# Fitting a three-helix minibinder to a kelch-repeat protein

The starting design is a 63-residue minibinder with three helices, and it has no clearly predicted seat on its target, an F-box/kelch-repeat protein from Hymenolepis diminuta.

The target sequence, possibly one domain of the protein: MPEAKSGCSATALLGWKFVVVGGEGSNGVSKRVHLLTQEKGAWQWKSLPSMLTARIKPGIAYYESQVFVAGGNFNKDFDIECLKVPQDEGIPHQWTLISTLDFVPTSGVQLLIYRKKLHLHGTYGRIVY

The starting binder: RSALENFMEAAKAVLKTGEFELFMVIARYFLRMMESEEDREEMRKAYQKFLAEFQKQMEKLKQ

All structures and outcomes here are computed rather than measured, and each effect comes from comparing the scores of predicted interfaces. Every design is built on the running best and judged against it.

## Helices 1 and 2 and the loop between them

What does I26F do in helix 2? The design ranks lower than the start, so Ile26 stays. Phenylalanine puts a broad ring in place of a branched side chain, but neither design can be placed reliably on the target, so contacts cannot explain the drop.

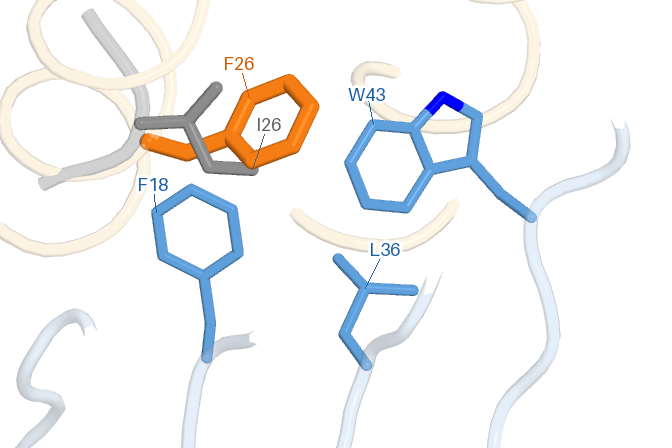
I26F is shown with target Phe18, Leu36 and Trp43, with the old side chain in gray, the new one in orange and the target's residues in blue. Only one of the repeated predictions is pictured each time, with dashes for its possible hydrogen bonds; only those that persist from model to model count as bonds in the text.

How does K16E, near the end of helix 1, fare? Predicted affinity rises, and this becomes the running best. The binder now settles into a defined position, with its Glu16 against target Met1. Reversing the charge may suit the start of the target chain, although there is no dependable earlier pose to compare.

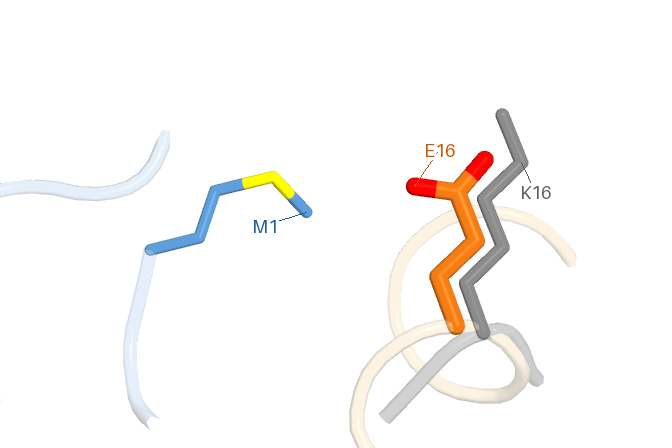
K16E is shown beside target Met1.

What about E19M, in the loop after helix 1? The modelled interaction gets far stronger, and the mutation is carried forward. Glu19 rested only against target Cys8, whereas Met19 reaches the target's Pro2, Lys5, Cys8 and Val20. A flexible, nonpolar side chain probably suits this largely hydrophobic patch better than a carboxylate does.

The surroundings adjust too. The backbone of binder Ala13 gains a hydrogen bond to target Trp45, binder Thr17 forms one with target Lys5, backbone to backbone, and binder Glu21 meets target Gly7. In exchange, Thr17 leaves the target's Pro2 and Trp45, and binder Asn6 gives up a hydrogen bond to target Trp43.

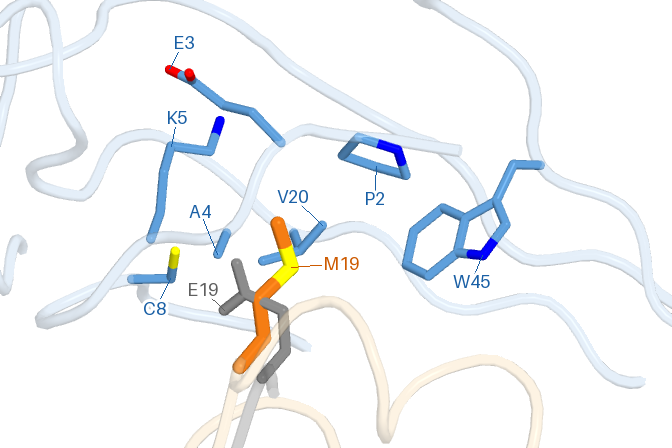
E19M is shown among target Pro2, Glu3, Ala4, Lys5, Cys8, Val20 and Trp45.

What happens with T17A, at the end of helix 1? It is far inferior by the score, and Thr17 is kept. Threonine lay against target Met1 and made the backbone bond to target Lys5, while alanine does neither and leans on target Trp45. Binder Met19 also shifts toward that tryptophan, away from target Lys5 and Cys8, and binder Ala13 loses its hydrogen bond. Alanine has the same backbone atoms as threonine, so the side chain seems to help position the whole turn.

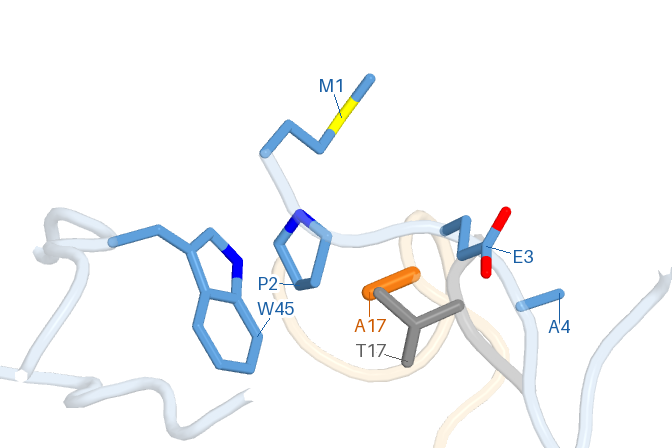
T17A is shown with target Met1, Pro2, Glu3, Ala4 and Trp45.

## The helix faces and the target's strands

Where does N6L/V14M/T17D/V25Y land? It ranks far lower and is set aside. In the running best, binder Asn6 hydrogen bonds to target Gln38 and Trp43, binder Val14 touches target Trp45, and binder Val25 covers the target's Ala10, Thr11 and Phe18. The variant has no reliable placement. Leucine's side chain cannot hydrogen bond, aspartate adds a charge at the turn, and tyrosine may crowd the strands, but their effects cannot be separated.

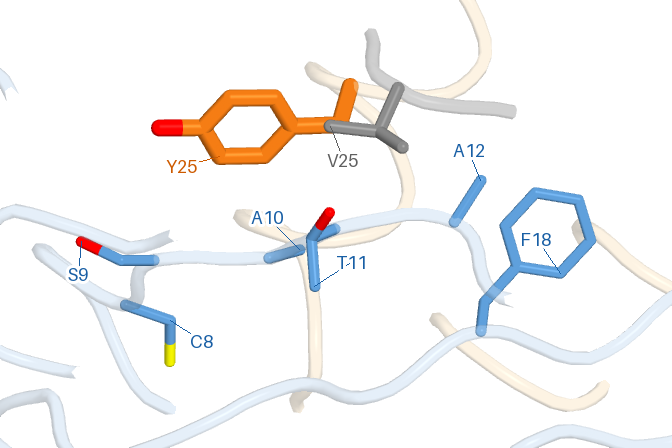
V25Y, laid onto the earlier design's pose, is shown with target Cys8, Ser9, Ala10, Thr11, Ala12 and Phe18.

What comes of Y29T/E41R/M43F/A52R? The set is predicted to boost binding, and all four mutations join the running best. On helix 2, Tyr29 spanned target Ala12, Trp16 and Phe18, while the smaller Thr29 meets only Phe18. Binder Asn6 now nestles against target Trp43 and regains a hydrogen bond to it.

The other three positions lie on helix 3 and make no lasting contact with the target before or after. Less bulk at 29 might let the helices settle differently, or the helix 3 changes might alter the bundle itself. No single mutation can take the credit.

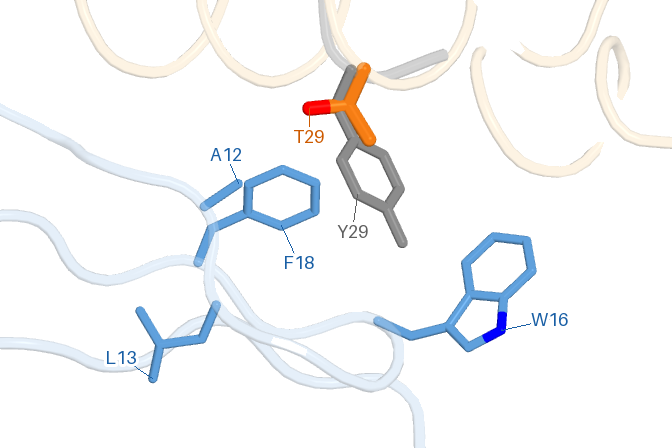
Y29T is shown with target Ala12, Leu13, Trp16 and Phe18.

How does the binder respond to L22Q, early in helix 2? Predicted affinity falls steeply, so Leu22 remains. The leucine sits among the target's Ala10, Phe18, Val20 and Trp45, all hydrophobic strand residues. With glutamine, the binder no longer finds a definite position. The two side chains are similar in size, so the likely cost is burying a polar amide with few partners for its hydrogen bonds.

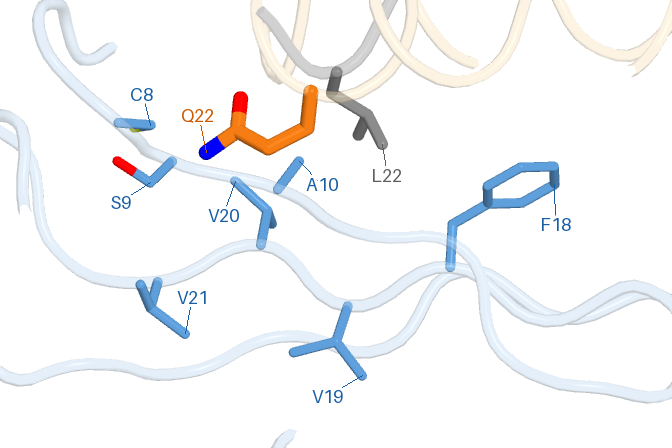
L22Q, laid onto the earlier design's pose, is shown with target Cys8, Ser9, Ala10, Phe18, Val19, Val20 and Val21.

## The loop and helix 1

What does M19L do to the loop? The modelled interaction gets weaker, and methionine keeps its place. Leucine still touches target Pro2 and Val20 but misses target Lys5 and Cys8. Binder Thr17 loses its backbone bond to that lysine and moves against the target's Pro2 and Trp45. Being hydrophobic is apparently only part of the job here, and methionine's longer, unbranched reach may supply the rest.

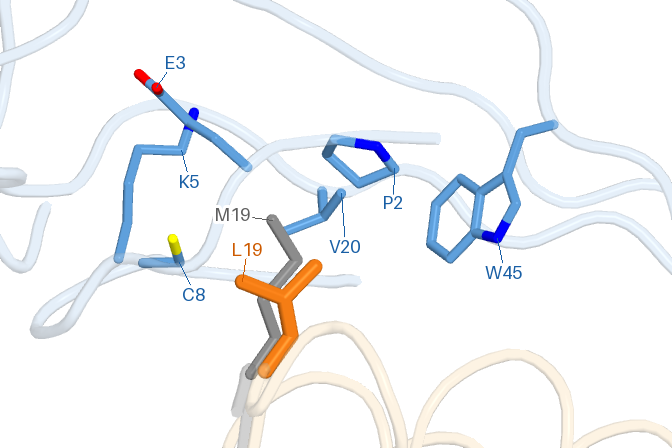
M19L is shown with target Pro2, Glu3, Lys5, Cys8, Val20 and Trp45.

And E9D, midway along helix 1? It ranks about level with the running best, which retains Glu9. Both side chains only graze target Trp43, so shortening the residue while keeping its charge probably disturbs little.

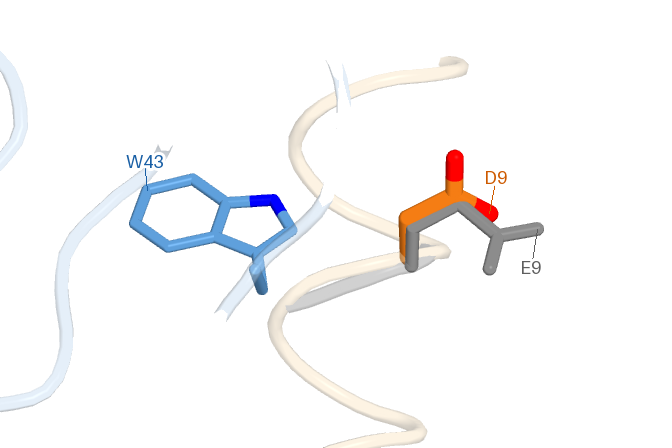
E9D is shown next to target Trp43.

How does T17I compare? It is predicted to diminish binding sharply and is not adopted. Isoleucine touches target Met1, as threonine did, and adds the target's Pro2 and Trp45, but the backbone bond to target Lys5 disappears. Binder Ala13 also loses its bond to target Trp45, binder Glu16 leaves target Met1, and binder Met19 leaves target Lys5.

Isoleucine shares threonine's branching, so that feature alone seems insufficient. With both a smaller and a larger nonpolar residue faring poorly, threonine's hydroxyl or its exact size may be what sets up the turn.

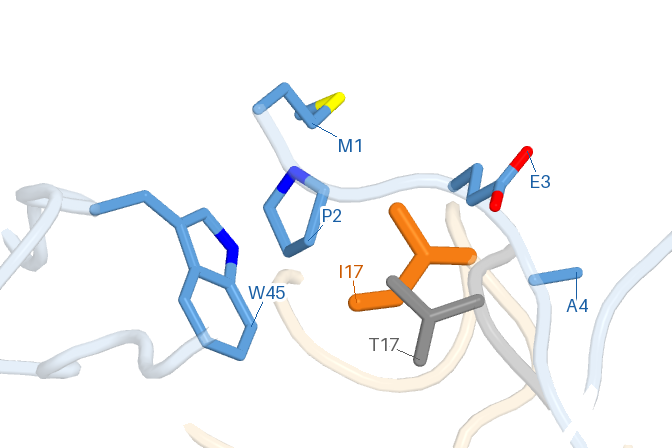
T17I is shown with target Met1, Pro2, Glu3, Ala4 and Trp45.

## Across the helical bundle

What is the effect of N6H/A10M/V14M/I26N? This design is far inferior by the score, and the running best stands. Before the change, binder Asn6 and Ala10 both lie against target Trp43, binder Val14 brushes target Leu36 and Trp45, and binder Ile26 rests on target Phe18. Afterward, the binder's position is too uncertain to read contacts from. Larger residues may crowd the helix 1 face, and asparagine may be too polar for the phenylalanine, but neither idea is tested alone.

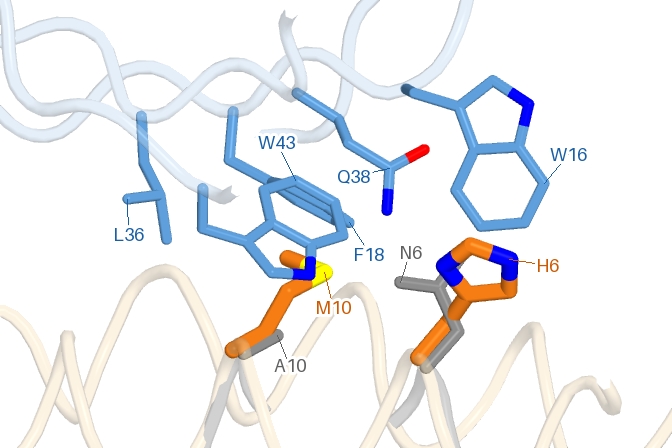
N6H and A10M, laid onto the earlier design's pose, are shown with target Trp16, Phe18, Leu36, Gln38 and Trp43.

What follows from E9D/T17A/M33R/K62A? Predicted affinity falls a long way, and none of the four is kept. On helix 2, Arg33 preserves methionine's contact with target Trp16 and adds hydrogen bonds to the backbone of target Leu13 and Gly15. Binder Asp9 still skims target Trp43, and position 62 has no regular partner on the target.

Binder Ala17, however, only brushes the target from Pro2 to Lys5. The backbone bonds from binder positions 13 and 17 are gone, and Met19 lets go of target Lys5 and Cys8. This resembles T17A alone, making it the likeliest cause and leaving the value of M33R open.

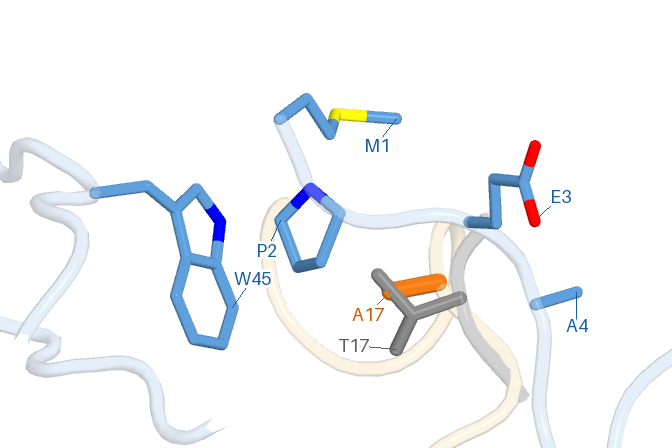
T17A is shown among target Met1, Pro2, Glu3, Ala4 and Trp45.

How does T17N/M19E/I26M/M33L turn out? It ranks far below the running best and is dropped. The prediction no longer settles on a placement, so the fate of binder position 26 against target Phe18, and of 33 against target Trp16, is unknown. Both stay hydrophobic, while the other two mutations reverse the favorable E19M and replace the sensitive Thr17. That pair is the natural suspect, though it is not isolated here.

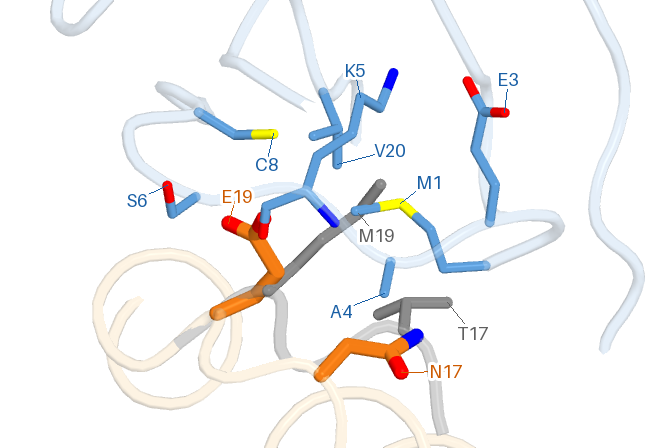
M19E and T17N are shown with target Met1, Glu3, Ala4, Lys5, Ser6, Cys8 and Val20.

What about A27S/E35T/K56E/K60A, spread over helix 2, the next loop and helix 3? The modelled interaction gets weaker, so these are left behind. None of the positions consistently touches the target in either design, yet binder Leu61 loses its contact with target Ala4. An indirect shift of helix 3 is possible, but the contacts do not show which mutation is responsible.

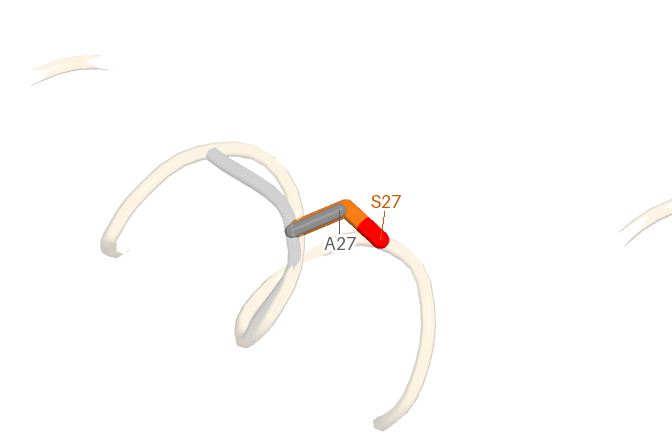
A27S is shown with no target residue close enough to be drawn.

## The two ends of helix 1

What does E16Y bring? Predicted affinity is about unchanged, and Glu16 stays. Tyrosine keeps the contact with target Met1 and adds a hydrogen bond to the backbone of target Pro2, while binder Val14 closes on target Leu36. Meanwhile, binder Ala13 loses its bond to target Trp45, and binder Thr17 and Glu21 part from target Met1 and Cys8, respectively. The gains and losses may simply cancel.

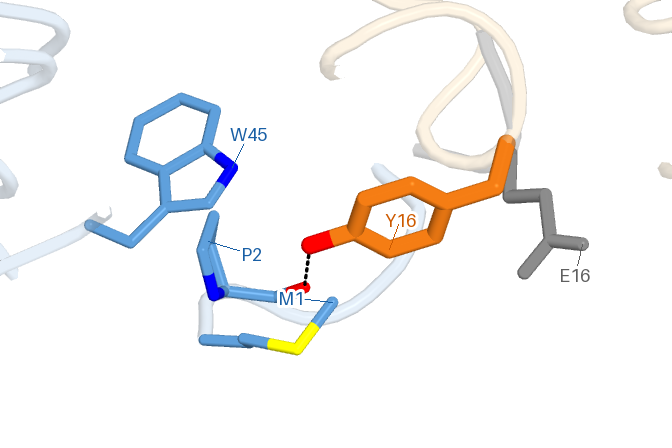
E16Y is shown with target Met1, Pro2 and Trp45.

Where does N6Q leave the design? The two versions are roughly tied by the score, and Asn6 is retained. Glutamine keeps the contact with target Trp16, the hydrogen bond to target Gln38 and the backbone bond to target Trp43, while giving up asparagine's other contacts with Trp43. The same amide on a longer stem appears to serve about as well.

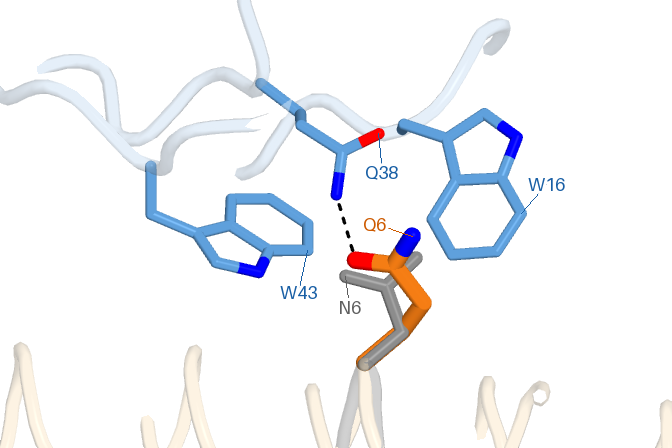
N6Q is shown with target Trp16, Gln38 and Trp43.

## The whole interface

The best design overall carries K16E/E19M/Y29T/E41R/M43F/A52R. It ranks far higher than the start, and its interface is predicted with confidence.

Its sequence: RSALENFMEAAKAVLETGMFELFMVIARTFLRMMESEEDRREFRKAYQKFLREFQKQMEKLKQ

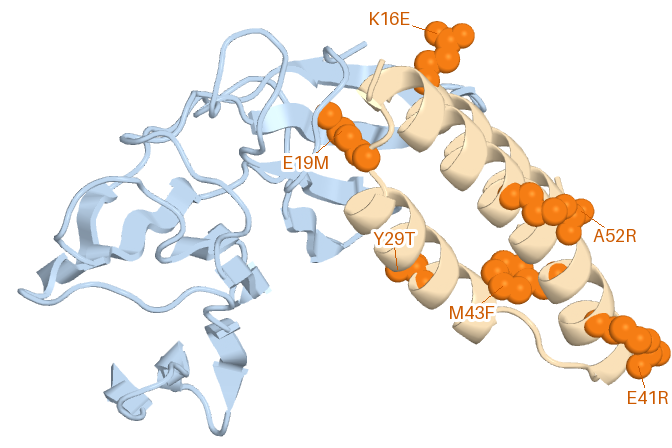
The final complex is shown with the target in pale blue, the binder in pale orange and the side chains that differ from the start as orange spheres.

The predictions favor a largely hydrophobic helix 2 laid across the target's strands. Binder Leu22 sits among target Ala10, Phe18, Val20 and Trp45. Binder Val25, Ile26 and Thr29 gather around the same phenylalanine, and binder Phe30 and Met33 cover target Trp16.

At the target's N-terminal loop, they favor a long, flexible, nonpolar methionine at binder position 19 and threonine at 17, a pairing that supports the backbone bond to target Lys5. Position 16 does better with glutamate than lysine and also accepts tyrosine. Elsewhere on helix 1, either amide at 6 reaches target Gln38 and either acid serves at 9, while the binder's small Ala10 and Ala13 sit by target Trp43 and Trp45.

The predictions argue against polar glutamine at 22, glutamate or leucine at 19, and replacing Thr17, even with a residue that touches more of the target. They also suggest caution with extra bulk at 26 and, on the weaker evidence of combined mutations, at 10, 14 and 25.